The binder, a nanobody, covered a mostly helical surface, with an adjoining strand, on a RelE/ParE family toxin from a type II toxin-antitoxin system of Campylobacter sp. Nothing here was measured: the structures and all effects on binding are a prediction model's estimates.

Target sequence: MKVEFTDTATKKFLKLDNNIKKRIVQWRSKIEALDNPRDVGKPLTANLAGLWRYRVDFYRLICSIENDKCLVLCVDICKRDVAYSKENAKQILKTLQDYKEKENDL

Starting binder: EVQLVESGGGVVQPGGSLRLSCAASGSISSDNIRAWYRQAPGKQRELVALILFRGSTISADSVKGRFTISRVNAKDTVYLQMNSLRPEDTALYYCYMFQILKDDIGEYWGQGTLVTVSS

Predicted structure:
Amino acid sequence: MKVEFTDTATKKFLKLDNNIKKRIVQWRSKIEALDNPRDVGKPLTANLAGLWRYRVDFYRLICSIENDKCLVLCVDICKRDVAYSKENAKQILKTLQDYKEKENDL
Amino acid sequence: EVQLVESGGGVVQPGGSLRLSCAASGSISSDNIRAWYRQAPGKQRELVALILFRGSTISADSVKGRFTISRVNAKDTVYLQMNSLRPEDTALYYCYMFQILKDDIGEYWGQGTLVTVSS
Repeated sequence: MKVEFTDTATKKFLKLDNNIKKRIVQWRSKIEALDNPRDVGKPLTANLAGLWRYRVDFYRLICSIENDKCLVLCVDICKRDVAYSKENAKQILKTLQDYKEKENDL
Repeated sequence: EVQLVESGGGVVQPGGSLRLSCAASGSISSDNIRAWYRQAPGKQRELVALILFRGSTISADSVKGRFTISRVNAKDTVYLQMNSLRPEDTALYYCYMFQILKDDIGEYWGQGTLVTVSS
């Protein structure tokens, strides 16, 4: 499966230290090498039920796994302390919806 | 090593248009992000437009509908089409590349091209 980053996740990624950027690139390679991206990481619950979470250093990569598109979509990159707030959850879901709408505009 | 060279800057009147170009040369992977940033005097550098890894594009809210980023993969050249220019668009414009190499990453900045929008 291929890994993609939303505009929000890409903007956050570009602001990270280079050592963290390298670790996220290594994470991407590992996920793309898996038959099942759910073999690692953990499911999210509550407001983010249906999404998946991966861990890179102190960061959480919040993903939507789109089997019908062979796609793992990284919707957000955030620190552990922020990842589970209601406000962050609303922003993640909006980012995912906006990405799906923009994809259809092509 | 990668070098980025911007061109196309200049002086235009409000409402005018410019097209910036950023030519990339050197060891360029297809797995990259291309962007335009700008910095006005006394302000922090800000993102203007971005091409994501898989080729979709975004523009900053301040320029949405007016500026469009595009890429010609065969030339490794990125463009910024700037329409309906305003005095607040006056800045030094930099192109940027982030790329993924086999075992490493690379970040590259151009030297900048000046855009002046004067009434």

Numbering runs sequentially along each chain, not by an antibody scheme. The starting binder was the first working design, and each trial made one replacement in the working design of the time.

## Trial 1: position 52

Tyrosine was put in place of Leu52, a binder CDR2 residue lying against the target's Asp7 and Thr10. The variant was predicted to bind about as well as the working design and was not kept. The ring also reached target Lys11, but gains elsewhere came with losses, including the salt bridge from binder Glu107 to target Lys21.

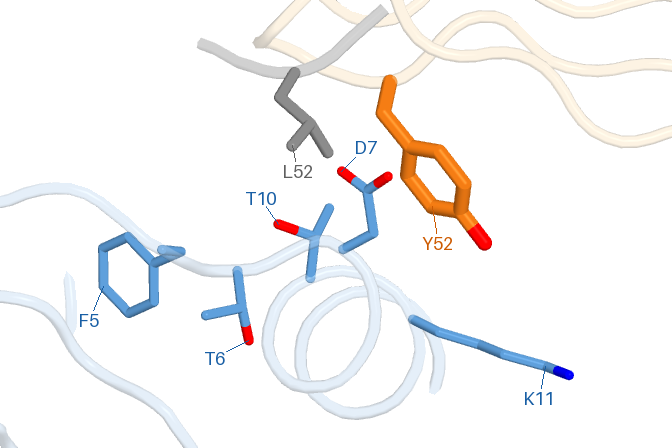
Tyrosine (orange) in place of Leu52 (gray), with target residues in blue, including Asp7, Thr10 and Lys11. Here and below, any dashes link polar atoms that lie close in one sampled model; the text counts only contacts that most of the models share.

## Trial 2: position 56

Arginine went in place of Ser56, a CDR2 residue with no steady target contact. The predicted effect on affinity was beneficial, and Arg56 entered the working design. It formed salt bridges with the target's Asp7 and Asp105, which probably outweighed the like charge of nearby target Lys102.

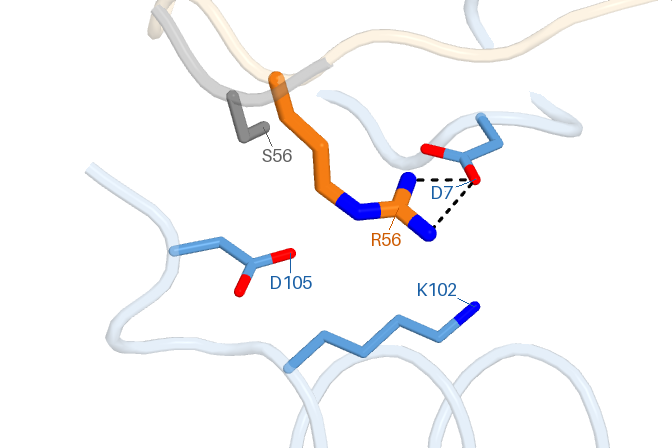
Arginine in place of Ser56, with target Asp7, Lys102 and Asp105.

## Trial 3: position 100

Valine was tried in place of CDR3's Ile100, which rested on target Val25. The modelled complex became less stable, so isoleucine stayed. Valine touched the target's Lys22 and Val25, while surrounding contacts shifted: binder Ile33 and Tyr96 left target Leu14, and binder Leu47 met it. That rearrangement may have mattered more than the missing methyl group.

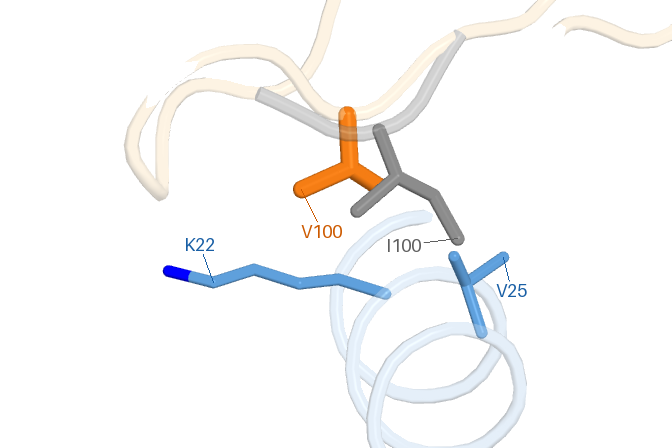
Valine in place of Ile100, the earlier binder overlaid on the new pose, with target Lys22 and Val25.

## Trial 4: position 103

Leucine went in place of Asp103, a CDR3 residue without a steady partner on the target. Predicted affinity roughly matched the working design, which was retained. Leucine found no partner either, suggesting that this side chain contributed little.

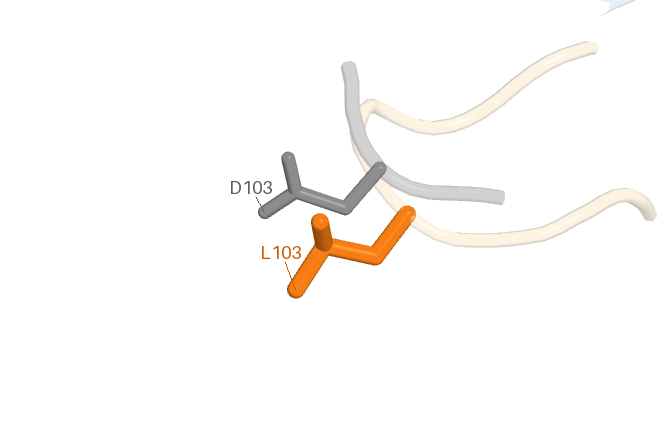
Leucine in place of Asp103, with no target residue close enough to draw.

## Trial 5: position 102

Glycine was put in place of the binder's Lys102, also in CDR3 and without steady target contact. Binding was expected to be essentially untouched, and lysine stayed. Glycine made no lasting contact, so there was apparently little to lose by removing the side chain.

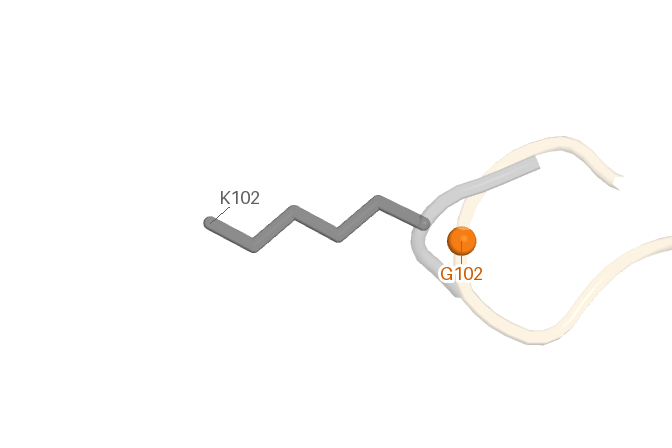
Glycine in place of binder Lys102, with no target residue close enough to draw.

## Trial 6: position 98

Arginine was tried in place of Phe98, whose CDR3 ring sat against the target's Phe13, Lys21 and Val25. The variant was predicted to bind far less tightly and was dropped. The model could not place it reliably, so its contacts were unknown. A positive charge was probably ill suited to a largely nonpolar patch bordered by lysine.

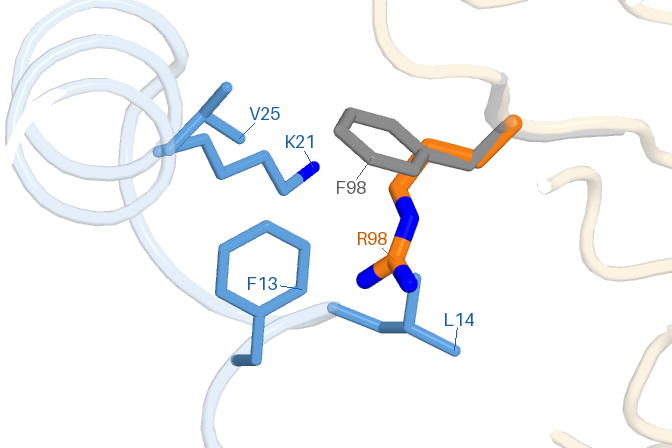
Arginine in place of Phe98, overlaid on the earlier pose, with target Phe13, Leu14, Lys21 and Val25.

## Trial 7: position 105

Tyrosine went in place of CDR3's Ile105, which leaned on the target's Lys22 and Val25. The computed effect on affinity was detrimental, and isoleucine remained. Tyrosine met target Asn18 and Lys22 but missed Val25, and binder Glu107 lost its hydrogen bond to Asn18. The broad ring may have fitted this spot poorly.

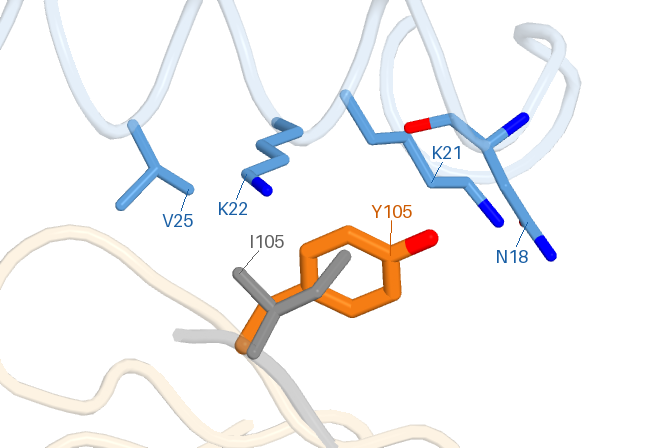
Tyrosine in place of Ile105, with target Asn18, Lys21, Lys22 and Val25.

## Trial 8: position 104

Glutamate was put in place of Asp104, the CDR3 residue forming a salt bridge with target Lys22. The predicted complex was far less stable, and the replacement was discarded. Glutamate held no steady contact, and a new salt bridge from binder Arg54 to target Glu32 did not make up the loss. With charge unchanged, the extra methylene probably put the carboxylate out of position.

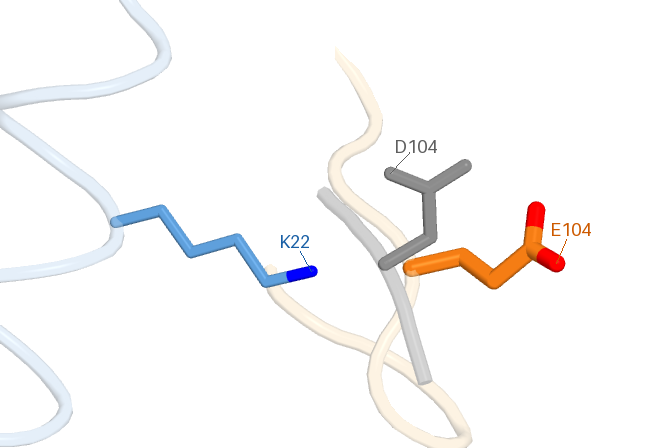
Glutamate in place of Asp104, the earlier binder overlaid on the new pose, with target Lys22.

## Trial 9: position 52

Lysine was tried in place of Leu52, still lying against the target's Asp7 and Thr10. Predicted affinity increased, and Lys52 joined Arg56 in the working design. Lysine kept both contacts, hydrogen-bonded to the backbone of target Phe5, and took over the Asp7 salt bridge from Arg56. Its carbon chain probably stood in for leucine, while its charged tip offered what neither leucine nor tyrosine could.

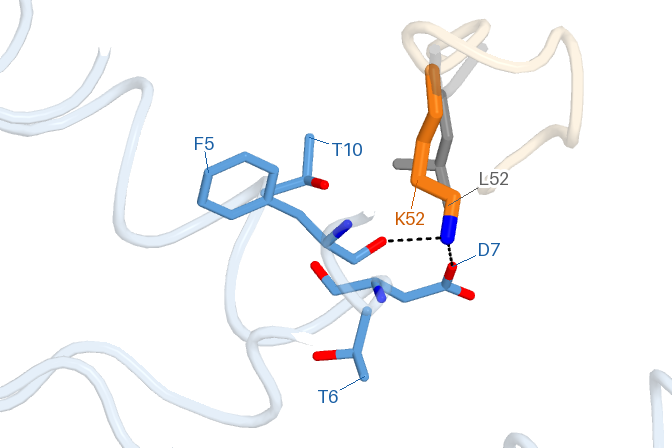
Lysine in place of Leu52, with target Phe5, Thr6, Asp7 and Thr10.

## Trial 10: position 100

Valine again went in place of Ile100, which touched target Val25, this time with Lys52 present. Binding was predicted to improve, and Val100 was carried forward. Valine stayed on Val25, and binder Ile33 gained target Phe13 without leaving Leu14. Only Lys52 distinguished this variant from that of trial 3, so it may have steadied the pose enough for the smaller residue to help.

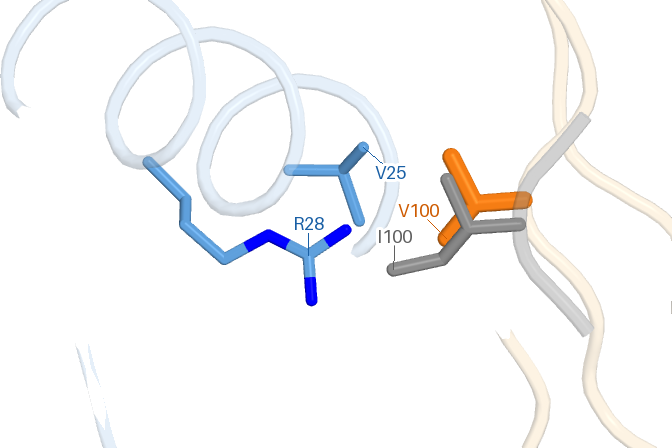
Valine in place of Ile100, with target Val25 and Arg28.

## Trial 11: position 105

Leucine was put in place of Ile105, which now spanned the target's Asn18, Lys22 and Val25. The variant was expected to bind less tightly and was set aside. Leucine retained Lys22 and Val25 but exchanged Asn18 for target Lys21. Since the two residues are isomers, the branch position probably mattered.

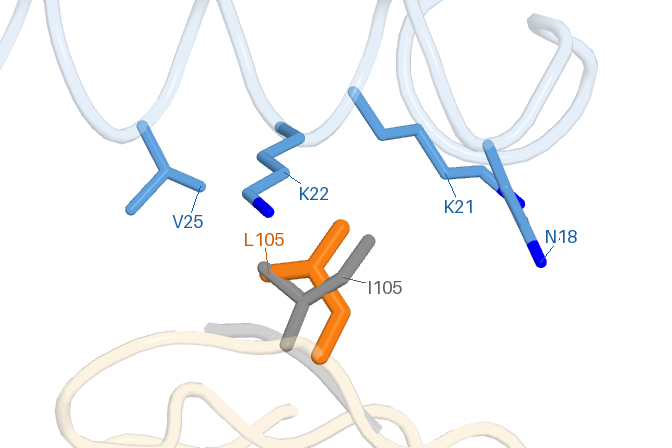
Leucine in place of Ile105, with target Asn18, Lys21, Lys22 and Val25.

## Trial 12: position 107

Tyrosine went in place of CDR3's Glu107, which had a hydrogen bond to target Asn18 and a salt bridge to target Lys21. No real effect on affinity was predicted, and glutamate stayed. Tyrosine simply lay against Asn18, so the lost polar links were apparently either weak or offset by the ring's contact.

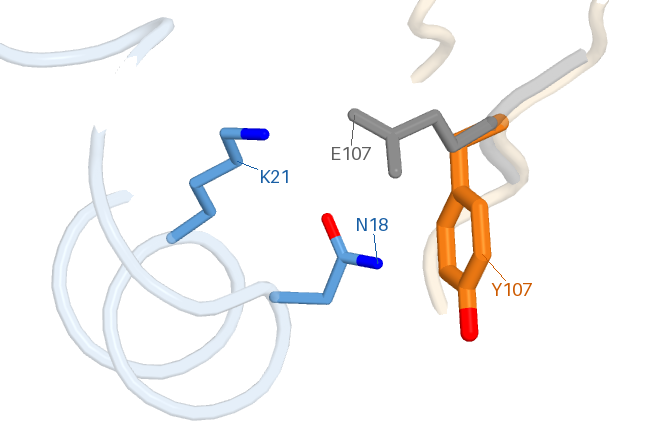
Tyrosine in place of Glu107, with target Asn18 and Lys21.

## Trial 13: position 103

Threonine was tried in place of Asp103, which only grazed target Lys22. The modelled complex was about equally stable, leaving the working design unchanged. Threonine brushed the target's Lys22 and Gln26, probably too lightly to matter.

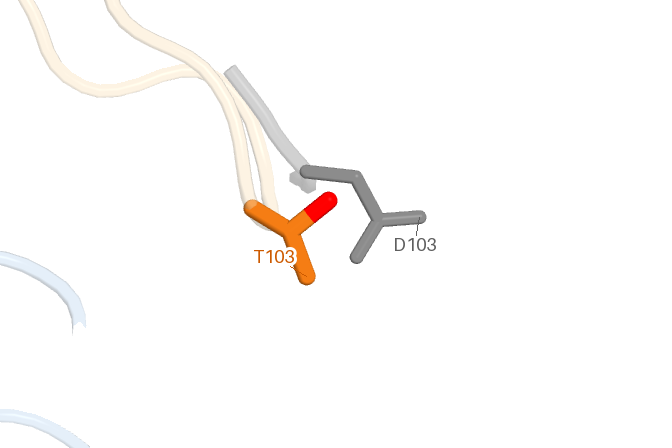
Threonine in place of Asp103, with no target residue close enough to draw.

## Trial 14: position 98

Leucine was put in place of Phe98, which touched the target's Phe13, Lys21 and Val25. Computed affinity was about level with the working design, and phenylalanine was kept. Leucine held Phe13 and Lys21 but not Val25. Set beside the arginine trial, this suggested that nonpolar character mattered more than an aromatic ring.

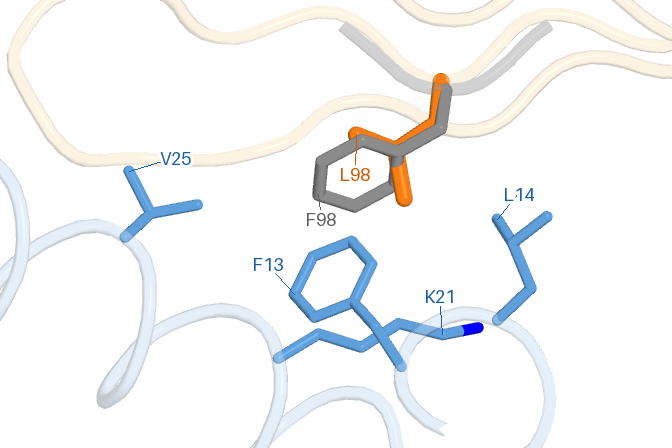
Leucine in place of Phe98, with target Phe13, Leu14, Lys21 and Val25.

## Trial 15: position 100

Tyrosine went in place of Val100, which sat on target Val25. Binding was predicted to suffer, so valine remained. Tyrosine kept Val25 and added target Gln26. The contacts alone did not explain the decline, though the ring may have been too bulky.

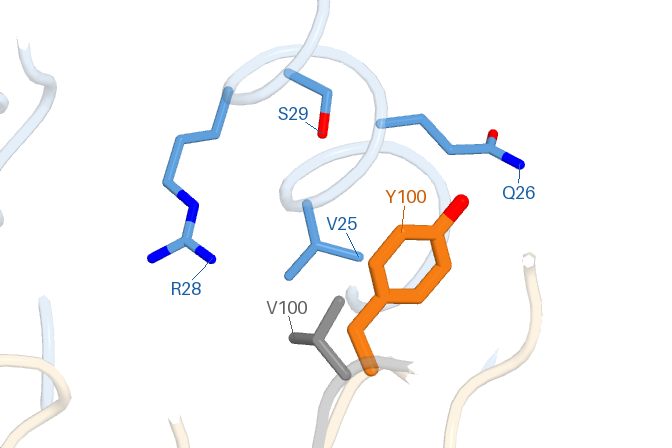
Tyrosine in place of Val100, with target Val25, Gln26, Arg28 and Ser29.

## Trial 16: position 100

Phenylalanine was tried in place of Val100, the same neighbour of target Val25. The variant was predicted to bind less tightly and was not adopted. The ring reached the target's Phe13, Val25 and Arg28, but binder Ile33 lost target Phe13 and Leu14, and the Asp7 salt bridge passed from binder Lys52 back to Arg56. With both aromatics faring worse, bulk seemed a likelier cause than tyrosine's hydroxyl.

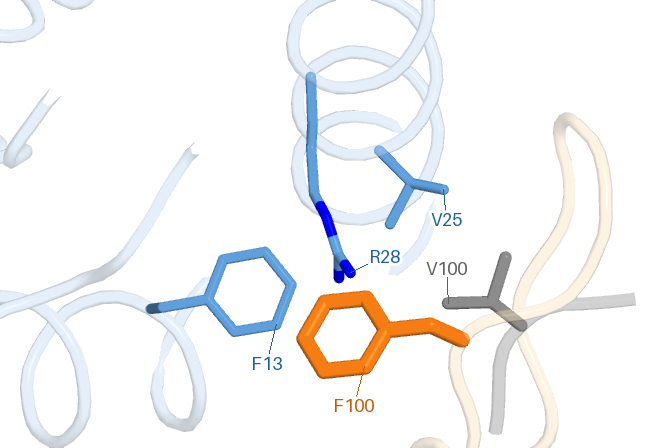
Phenylalanine in place of Val100, with target Phe13, Val25 and Arg28.

## Trial 17: position 103

Asparagine was put in place of Asp103, which lay just within reach of target Lys22. The expected effect on affinity was negligible, and aspartate stayed. A backbone hydrogen bond to Lys22 appeared, but as with leucine and threonine, the side chain's identity seemed unimportant.

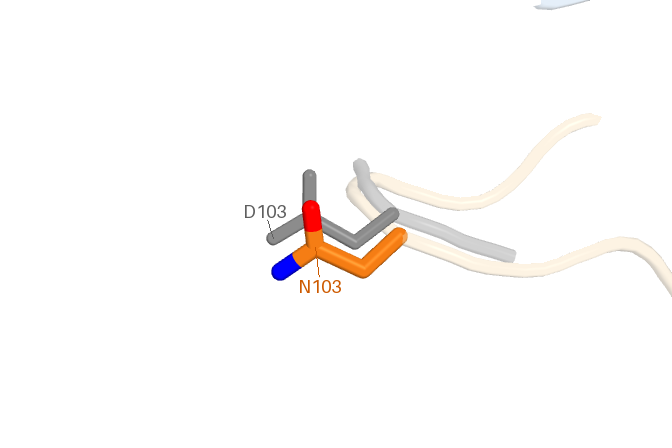
Asparagine in place of Asp103, with no target residue close enough to draw.

## Trial 18: position 107

Glutamine went in place of Glu107, the polar partner of the target's Asn18 and Lys21. The predicted complex was about as stable as before, and the replacement was not kept. Glutamine hydrogen-bonded to both residues, again suggesting that the negative charge was dispensable.

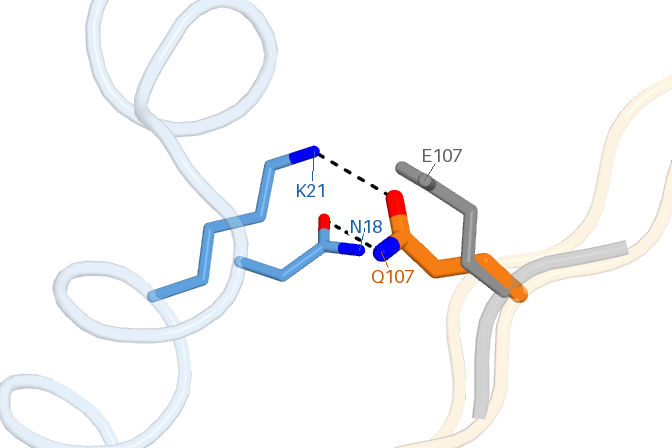
Glutamine in place of Glu107, with target Asn18 and Lys21.

## Trial 19: position 105

Histidine was tried in place of Ile105, which contacted the target's Asn18, Lys22 and Val25. Predicted affinity decreased, and isoleucine was retained. Like tyrosine, histidine touched Asn18 and Lys22 but lost Val25. Because leucine had kept Val25 and still fallen short, isoleucine's overall shape was probably what suited the site.

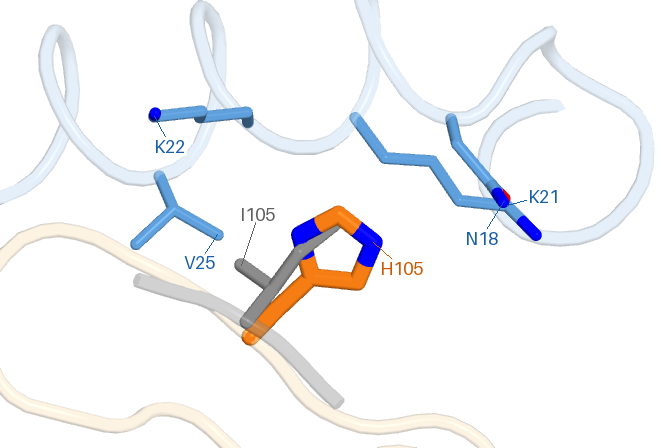
Histidine in place of Ile105, with target Asn18, Lys21, Lys22 and Val25.

## What the target favored

The best design carried lysine in place of Leu52, arginine in place of Ser56 and valine in place of Ile100. It was predicted to bind far better than the starting binder, with a confidently modelled interface.

Final binder: EVQLVESGGGVVQPGGSLRLSCAASGSISSDNIRAWYRQAPGKQRELVALIKFRGRTISADSVKGRFTISRVNAKDTVYLQMNSLRPEDTALYYCYMFQVLKDDIGEYWGQGTLVTVSS

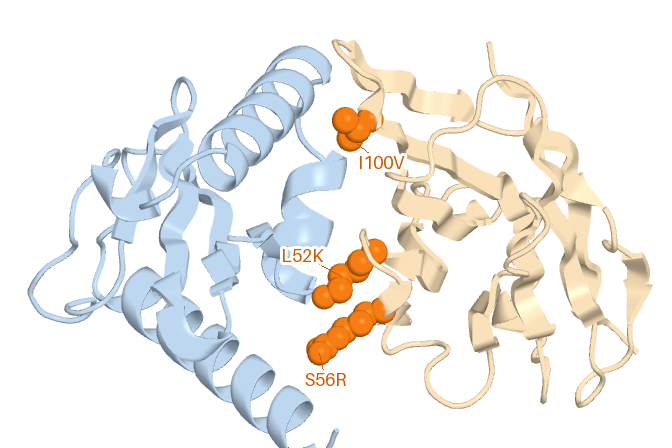
The whole final complex, with the target pale blue, the binder pale orange and the side chains that differ from the start as orange spheres.

The predictions favored a nonpolar centre on the target's Phe13, Leu14 and Val25, covered by the binder's Ile33, Tyr96, Phe98, Val100 and Ile105. Position 98 needed a hydrophobic side chain, with phenylalanine and leucine both serving. Position 100 did best with valine, though only once Lys52 was present, and position 105 preferred isoleucine to every alternative tried.

Around that centre, the predictions favored well-placed charges. Binder Lys52 engaged target Asp7 and the Phe5 backbone, and the short binder Asp104 paired with target Lys22. Arg56 helped when introduced, although it held no steady contact in the final model. Binder Asp31 bridged to target Arg28 but was never varied. Binder positions 102, 103 and 107 tolerated every replacement tried, without gain.

The choices to avoid, by these predictions, were arginine at binder position 98, aromatic rings at 100 or 105, leucine at 105, and the longer glutamate at 104.